# Editing a minibinder against a Blautia DUF6100 family protein

The target was a DUF6100 family protein from Blautia: MICFYCCCIQGLQLKKDEILRVSAPVLIPHRKDCYTDYLYKPLHTAFRNWCMQRAEEKLEIPTYTNCTICFVHVYDETLPLARVRDHDNYEEKHVQDIITNFFLQSDSGLYTNTCHVTRMGEEDRTLLYVMDSSKFPAWISDFGKETGIEKNHE

The starting design was a 94-residue minibinder: SAELEIDDDGNATSTDTARIADDEDGGYVELRMRTVYYLDGNQVHSRVTIDLTYRDAKGKSLTDEQAEQLAELVSALLDRNNELAKAFKAANNS

Folding the sequences together gives this model.
Amino acid sequence: MICFYCCCIQGLQLKKDEILRVSAPVLIPHRKDCYTDYLYKPLHTAFRNWCMQRAEEKLEIPTYTNCTICFVHVYDETLPLARVRDHDNYEEKHVQDIITNFFLQSDSGLYTNTCHVTRMGEEDRTLLYVMDSSKFPAWISDFGKETGIEKNHE
Amino acid sequence: SAELEIDDDGNATSTDTARIADDEDGGYVELRMRTVYYLDGNQVHSRVTIDLTYRDAKGKSLTDEQAEQLAELVSALLDRNNELAKAFKAANNS
Repeated sequence: MICFYCCCIQGLQLKKDEILRVSAPVLIPHRKDCYTDYLYKPLHTAFRNWCMQRAEEKLEIPTYTNCTICFVHVYDETLPLARVRDHDNYEEKHVQDIITNFFLQSDSGLYTNTCHVTRMGEEDRTLLYVMDSSKFPAWISDFGKETGIEKNHE
Repeated sequence: SAELEIDDDGNATSTDTARIADDEDGGYVELRMRTVYYLDGNQVHSRVTIDLTYRDAKGKSLTDEQAEQLAELVSALLDRNNELAKAFKAANNS
């Protein structure tokens, strides 16, 4: 099958403490968007291929029981701030479903948490971090020390 | 302080706001955590939104002390969030 409108998923890797990281050069679709396969199909394929490669290398596939999914929404800093969305306006459910399909134990998805952080950068981008929820407090503190937290003027 | 509100669709929300200690320039980091509990079929789900901002700084890195306080605060809020999720599930599943 040939896909003409897919983004390029990048940087899929397992970081320290079994934290999975992946990057996409697009923002998460708005809840009202009609076409979303440019992100969701490549993301699914990337996870499938990554899992197959780890299986071939006899490496463990990470499995989570209480999962936190962190979305880092990066907005192109040269574009107007008015386009930055409230965190309630992302269609993250589909991403959540994809992640749970690959990495959660059966019957254990009842307590999946999502976290949203916004920053400005060189281009529109979404960074995804997947971790056991017990790792999230340390992760967010390290994130705050390493990358900073953007000031929101309210 | 946290309050659990039930909407007309049976969804519940909880909102928590806290301030992490001021930096040297008189600014502070504000944490806002909003949790929405909803039903998807017979299963209860929670969606947690965490918003972290400086109120007077341009993308400043946290100090070690601020980062430690943030980790402690988020851990405590996640523990409370788990208890609220259990209460919501019990109320909707009998």

In the starting model, the binder's fourth strand lay beside the target strand containing N113 to H116. The binder's helix covered target F136, P137, I140 and S141, and the loop before it reached target G144 and K145.

All structures and binding changes here were computed, and none was checked by measurement. Each mutant was built on and compared with the incumbent, the best design so far, and its edits were kept only if it replaced that design.

## Y54→M/L62→I/L70→M

This mutant's predicted engagement with the target faded. Binder L62 had made a backbone hydrogen bond with target G144, whereas I62 only rested against G144 and K145. Binder M70 traded hydrophobic target I140 for polar S141. Either loss could have contributed.

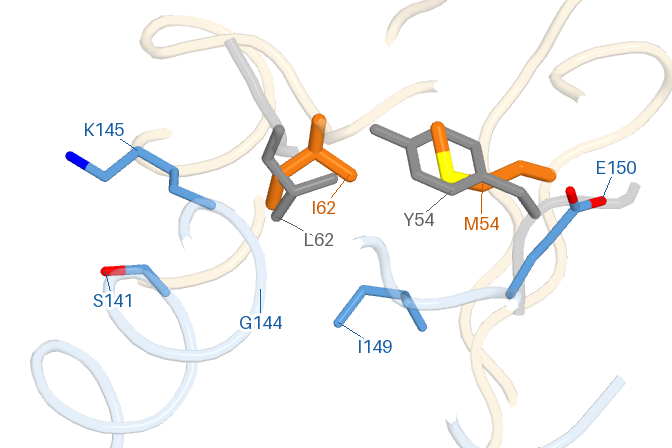
L62→I and Y54→M near target S141, G144, K145 and I149, with old side chains gray, new ones orange and target residues blue. Here and below, any dashes link polar atoms that lie close in one sampled model; some don't hold up in repeat predictions, and the text doesn't count them.

## T53→V/L62→H/S75→A

The change hurt modelled binding. Binder H62 still touched target G144 but lacked leucine's backbone bond to it. Binder positions 74, 75 and 78 all lost target P137, suggesting that the helix had loosened along with the loop.

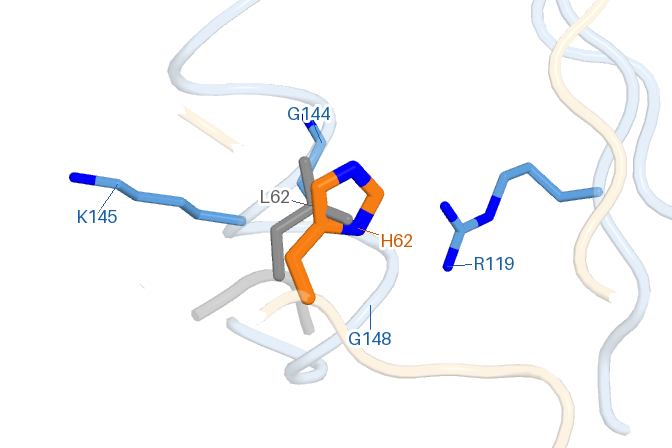
L62→H near target R119, G144 and K145, with the old binder overlaid on the new pose.

## A67→N/S75→I

Modelled with the target, this mutant seemed a weaker binder. The small binder residues A67 and S75 had sat against target S141/K145 and P137, respectively. Larger side chains may have crowded that seam, but no reliable pose emerged to show it.

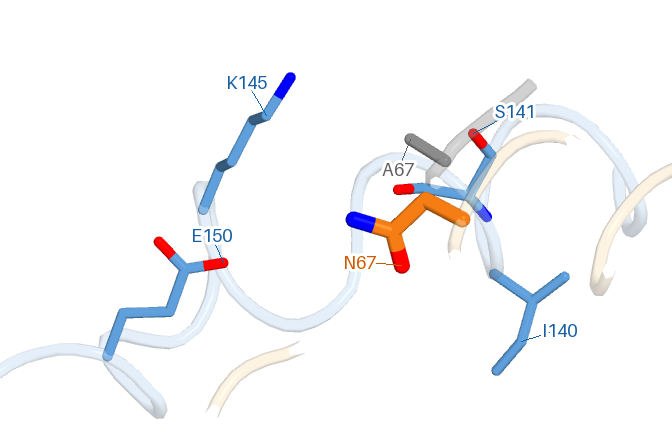
A67→N near target I140, S141 and K145.

## V48→R/Y54→F

Set against the incumbent, this mutant was predicted to bind more strongly, and it took over. Binder R48 kept valine's contact with target N113, added a hydrogen bond to it, and paired its backbone with target T112 and T114. Binder Y54 had only grazed target I149 to K151, while F54 settled against V117, F143 and G144. Shedding the hydroxyl plausibly suited that nonpolar patch, though neither edit was tested alone.

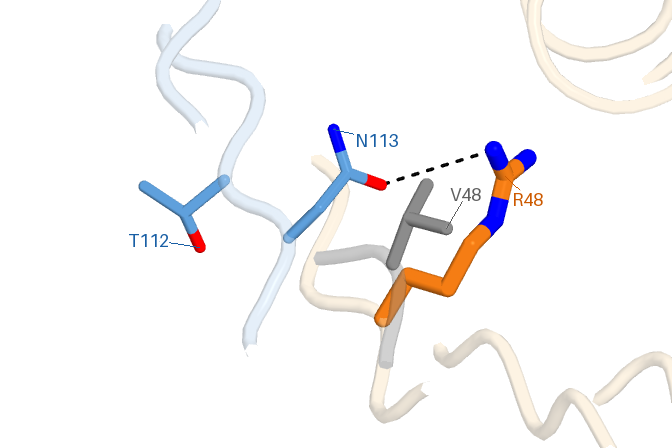
V48→R near target T112 and N113, with the old binder overlaid on the new pose.

## H45→W/I50→H/L52→T

With these edits, the modelled complex weakened. Binder I50 had packed against target C115 and F136, and binder L52 against C115, V117 and I140. Their more polar replacements retained only backbone bonding, which suggested that strand pairing needed hydrophobic support. Binder W45 also lost histidine's hold on target G109 and L110.

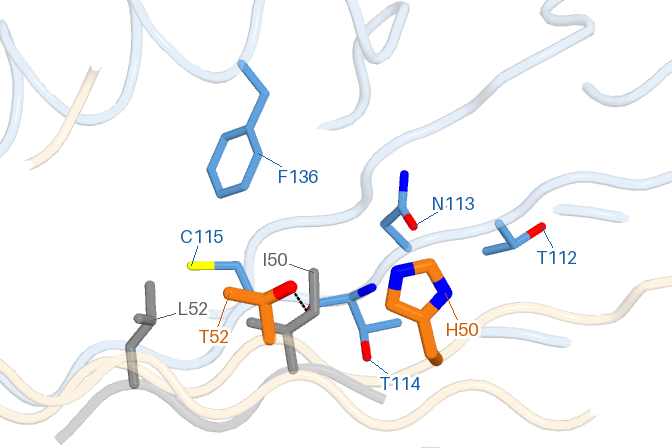
I50→H and L52→T near target T114, C115 and F136, with the old binder overlaid on the new pose.

## I50→L/A71→W/S75→W

Introduced together, these edits severely impaired predicted binding and left no trustworthy pose. Binder A71 and S75 had both touched target P137, where two tryptophans may have been too bulky. Reshaping binder I50 could also have disturbed its fit against target C115 and F136.

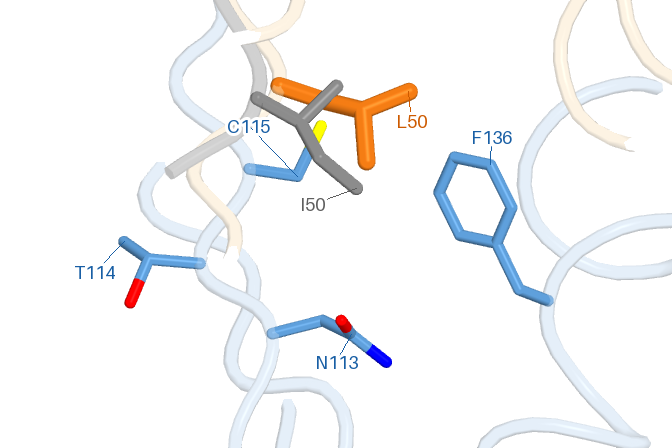
I50→L near target T114, C115 and F136.

## L52→R

Predicted engagement faded with this single edit. Binder R52 abandoned target C115, V117 and I140 for N152 and lost the backbone bond to H116. The pose shifted, and a new salt bridge between binder R47 and target D88 did not compensate. The hydrophobic patch apparently could not accommodate a charge.

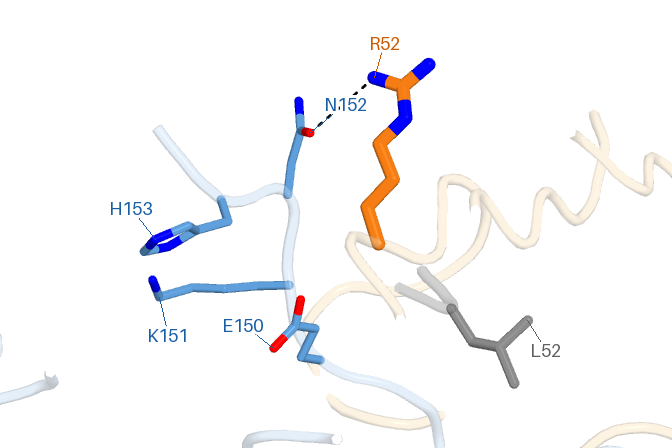
L52→R near target E150 to H153, with the old binder overlaid on the new pose.

## L70→R

This edit badly hurt computed binding, and the binder could not be placed with confidence. Binder L70 had rested on target I140, so the likely cause was a charged group replacing a hydrophobic contact.

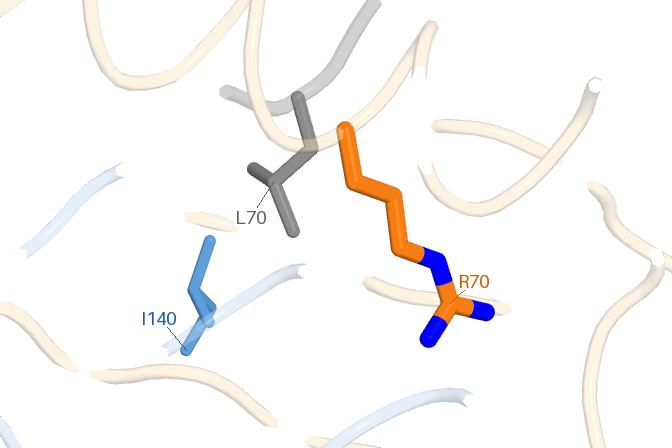
L70→R near target I140.

## D56→L

In the model, this mutant appeared a stronger binder and became the incumbent. Binder D56 had no lasting target contact, and L56 merely brushed target K151 and H153. Elsewhere, binder D51 gained a hydrogen bond to target H87, while binder L52 lost target C115. These small changes did not clearly explain the gain.

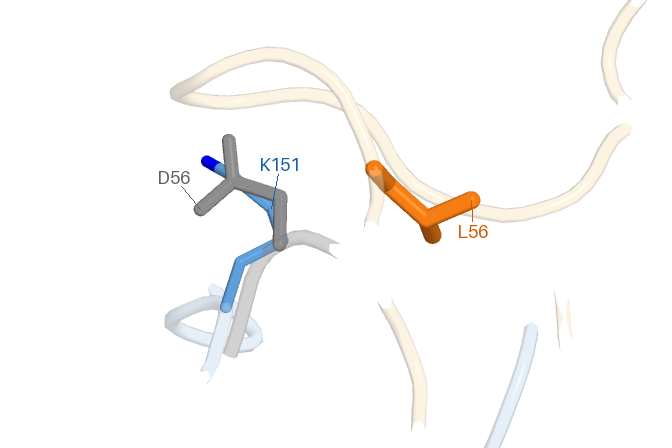
D56→L near target K151.

## S46→L/N82→E/N92→H

This mutant was predicted to bind about as well as the incumbent, which stayed. Binder L46 gave up serine's backbone bonds with target L110 and T112. In the shifted pose, binder F54 picked up target V117, perhaps offsetting that loss. Binder positions 82 and 92 made no stable contact before or after.

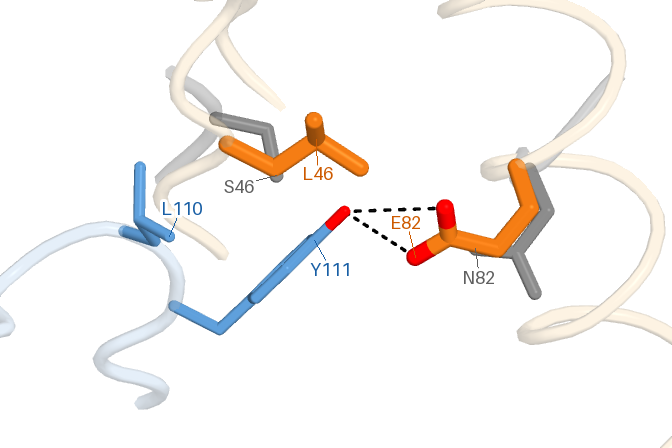
S46→L and N82→E with target L110 and Y111, the old binder overlaid on the new pose.

## A2→E/T53→A/D79→A

Owing to these edits, the computed complex weakened. None of these positions steadily touched the target in either design. Binder I50 lost contact with target N113, but the cause remained unclear.

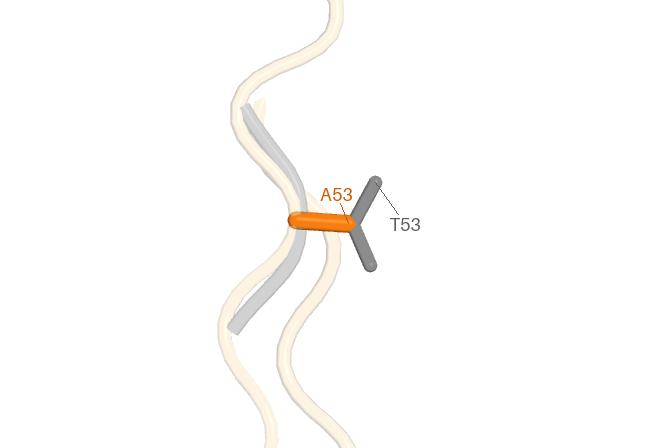
T53→A, with no target residue near enough to draw.

## L52→N

On its own, this edit greatly impaired predicted binding. Binder N52 kept the backbone bond with target H116 but lost leucine's packing against V117 and I140. Asparagine is close to leucine in size but polar, so the comparison pointed to hydrophobicity as the requirement here.

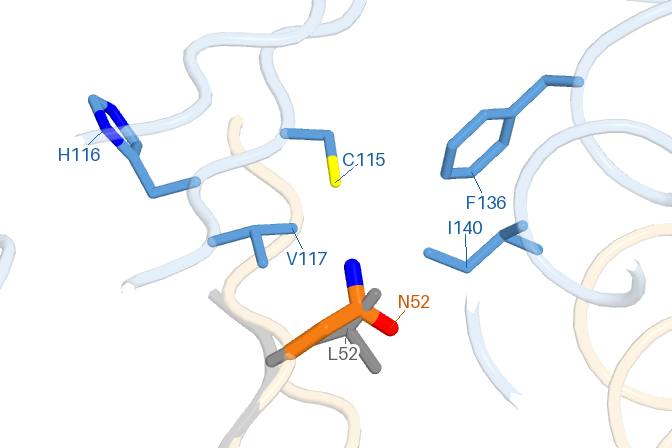
L52→N near target H116, V117 and I140.

## F54→N/S61→W

This mutant's modelled engagement fell sharply. Binder N54 lost the ring's contacts with target F143 and G144. Binder W61 reached target F143 but forfeited serine's hydrogen bond to the K145 backbone, and binder L62 came away from target G144. Both strand and loop seemed to suffer.

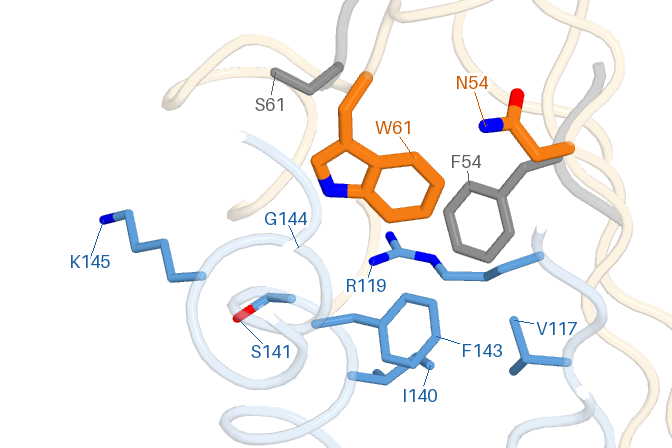
S61→W and F54→N near target V117, F143, G144 and K145.

## S46→A/F54→W/L56→A

The change hurt predicted binding. Binder A46 preserved backbone pairing with target L110 and T112, while binder A56 lost leucine's glancing contacts. The larger W54 of the binder touched target V117, R119 and G144 but left F143. It may have fitted less well, though its effect was not isolated.

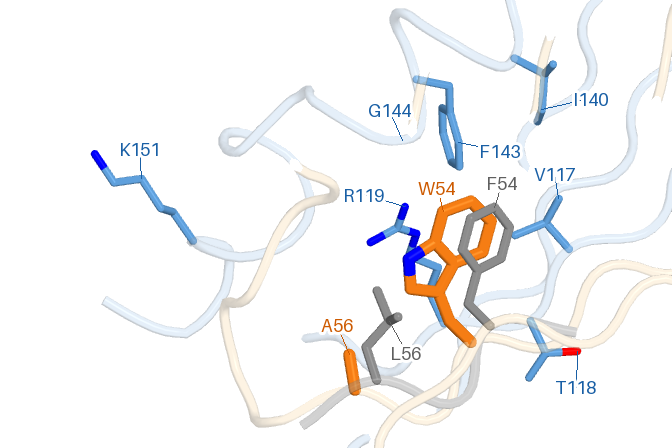
F54→W and L56→A with target V117, R119, F143 and K151.

## F54→M/K58→Y/A71→V

Modelled in complex, this mutant looked a far weaker binder. Binder M54 left target F143 but reached V117 and I140, binder Y58 found target E77 and M120, and binder V71 stayed on target P137. However, the pose shifted, breaking hydrogen bonds from binder H45 and S46 to target L110 and T112. The contacts did not explain so large a drop.

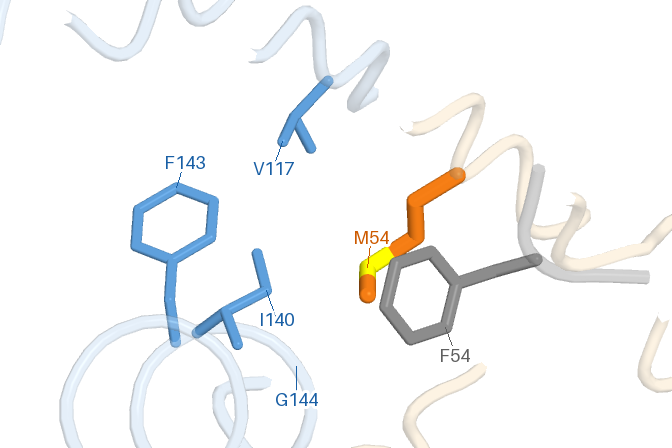
F54→M near target V117, I140, F143 and G144.

## H45→R/S46→L/A71→R

Compared with the incumbent, this mutant was a stronger predicted binder, and its edits were carried forward. Binder R45 moved from target G109 and L110 to Y111, and binder L46 lost serine's backbone bonds. Binder R71 spanned target P137, A138 and S141, where alanine had touched only P137. As the pose shifted, binder L52 and F54 gained backbone bonds with target T118. That pairing and arginine's flexible reach may have outweighed the losses.

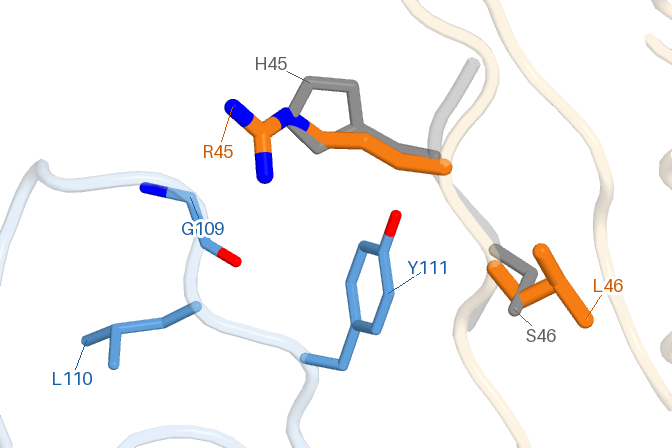
H45→R and S46→L near target G109, L110 and Y111, with the old binder overlaid on the new pose.

## R48→I/S61→G/R71→V

With these edits, the predicted complex held about as well as before, so the incumbent remained. Binder I48 still met target N113 and paired with T114. Binder G61 lost serine's hydrogen bond to target K145, and binder V71 kept target P137 and S141 but not A138. These positions seemed tolerant, at least in combination.

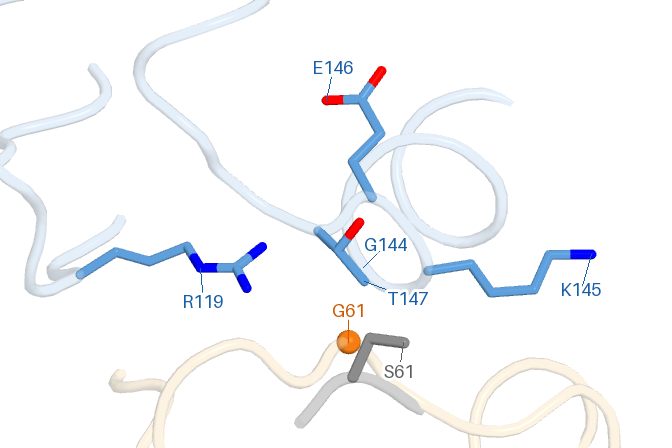
S61→G near target R119, G144 and K145.

## L78→M/N82→E/K86→D

Introduced together, these edits improved predicted binding and were kept. Binder L78 had only skimmed target P137, whereas M78 packed against it, and binder S75 regained its contact there. Methionine's longer reach may have helped. Binder positions 82 and 86 had no steady target contact before or after, but an effect of their added negative charge could not be excluded.

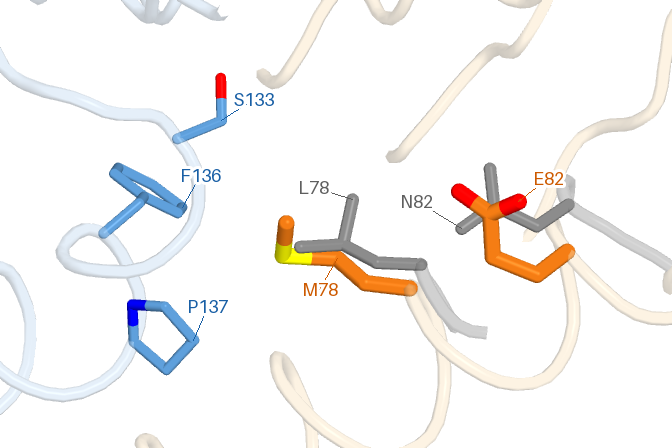
L78→M and N82→E with target S133, F136 and P137.

## The final design

The overall best design carried H45→R/S46→L/V48→R/Y54→F/D56→L/A71→R/L78→M/N82→E/K86→D. It had a confidently modelled interface and was predicted to bind far better than the start.

Its sequence was: SAELEIDDDGNATSTDTARIADDEDGGYVELRMRTVYYLDGNQVRLRRTIDLTFRLAKGKSLTDEQAEQLRELVSALMDRNEELADAFKAANNS

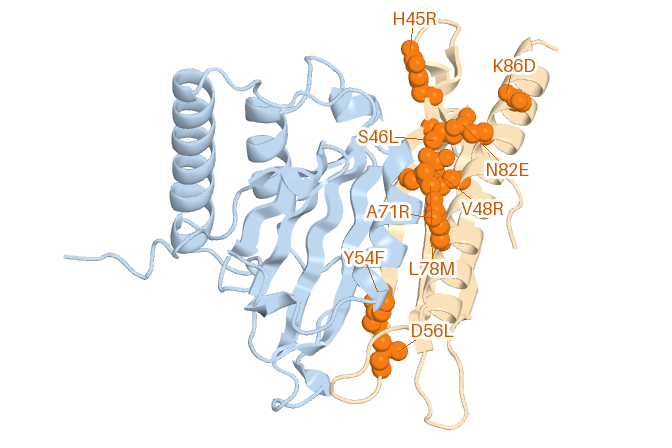
The whole final complex, with the target pale blue, the binder pale orange and side chains that differ from the start as orange spheres.

## What this target wants from a binder

The predictions favored a binder strand paired with target T114, H116 and T118, backed by hydrophobic side chains. Binder I50 met target C115 and F136, binder L52 met target V117 and I140, and binder F54 reached target V117, F143 and G144. Single edits made the clearest case for leucine at binder positions 52 and 70, both touching target I140. Every mutant that replaced I50, F54 or L62 in the binder also fared worse, though always alongside other edits.

The models also favored a loop bonded through the backbone of binder L62 to target G144, and a helix covering target P137 with binder R71, V74, S75 and M78. Binder positions 48, 61 and 71 allowed some variety. The predictions argued against polar or charged side chains at binder positions 50, 52, 54 and 70 and, less firmly, against added bulk at 67 and 75.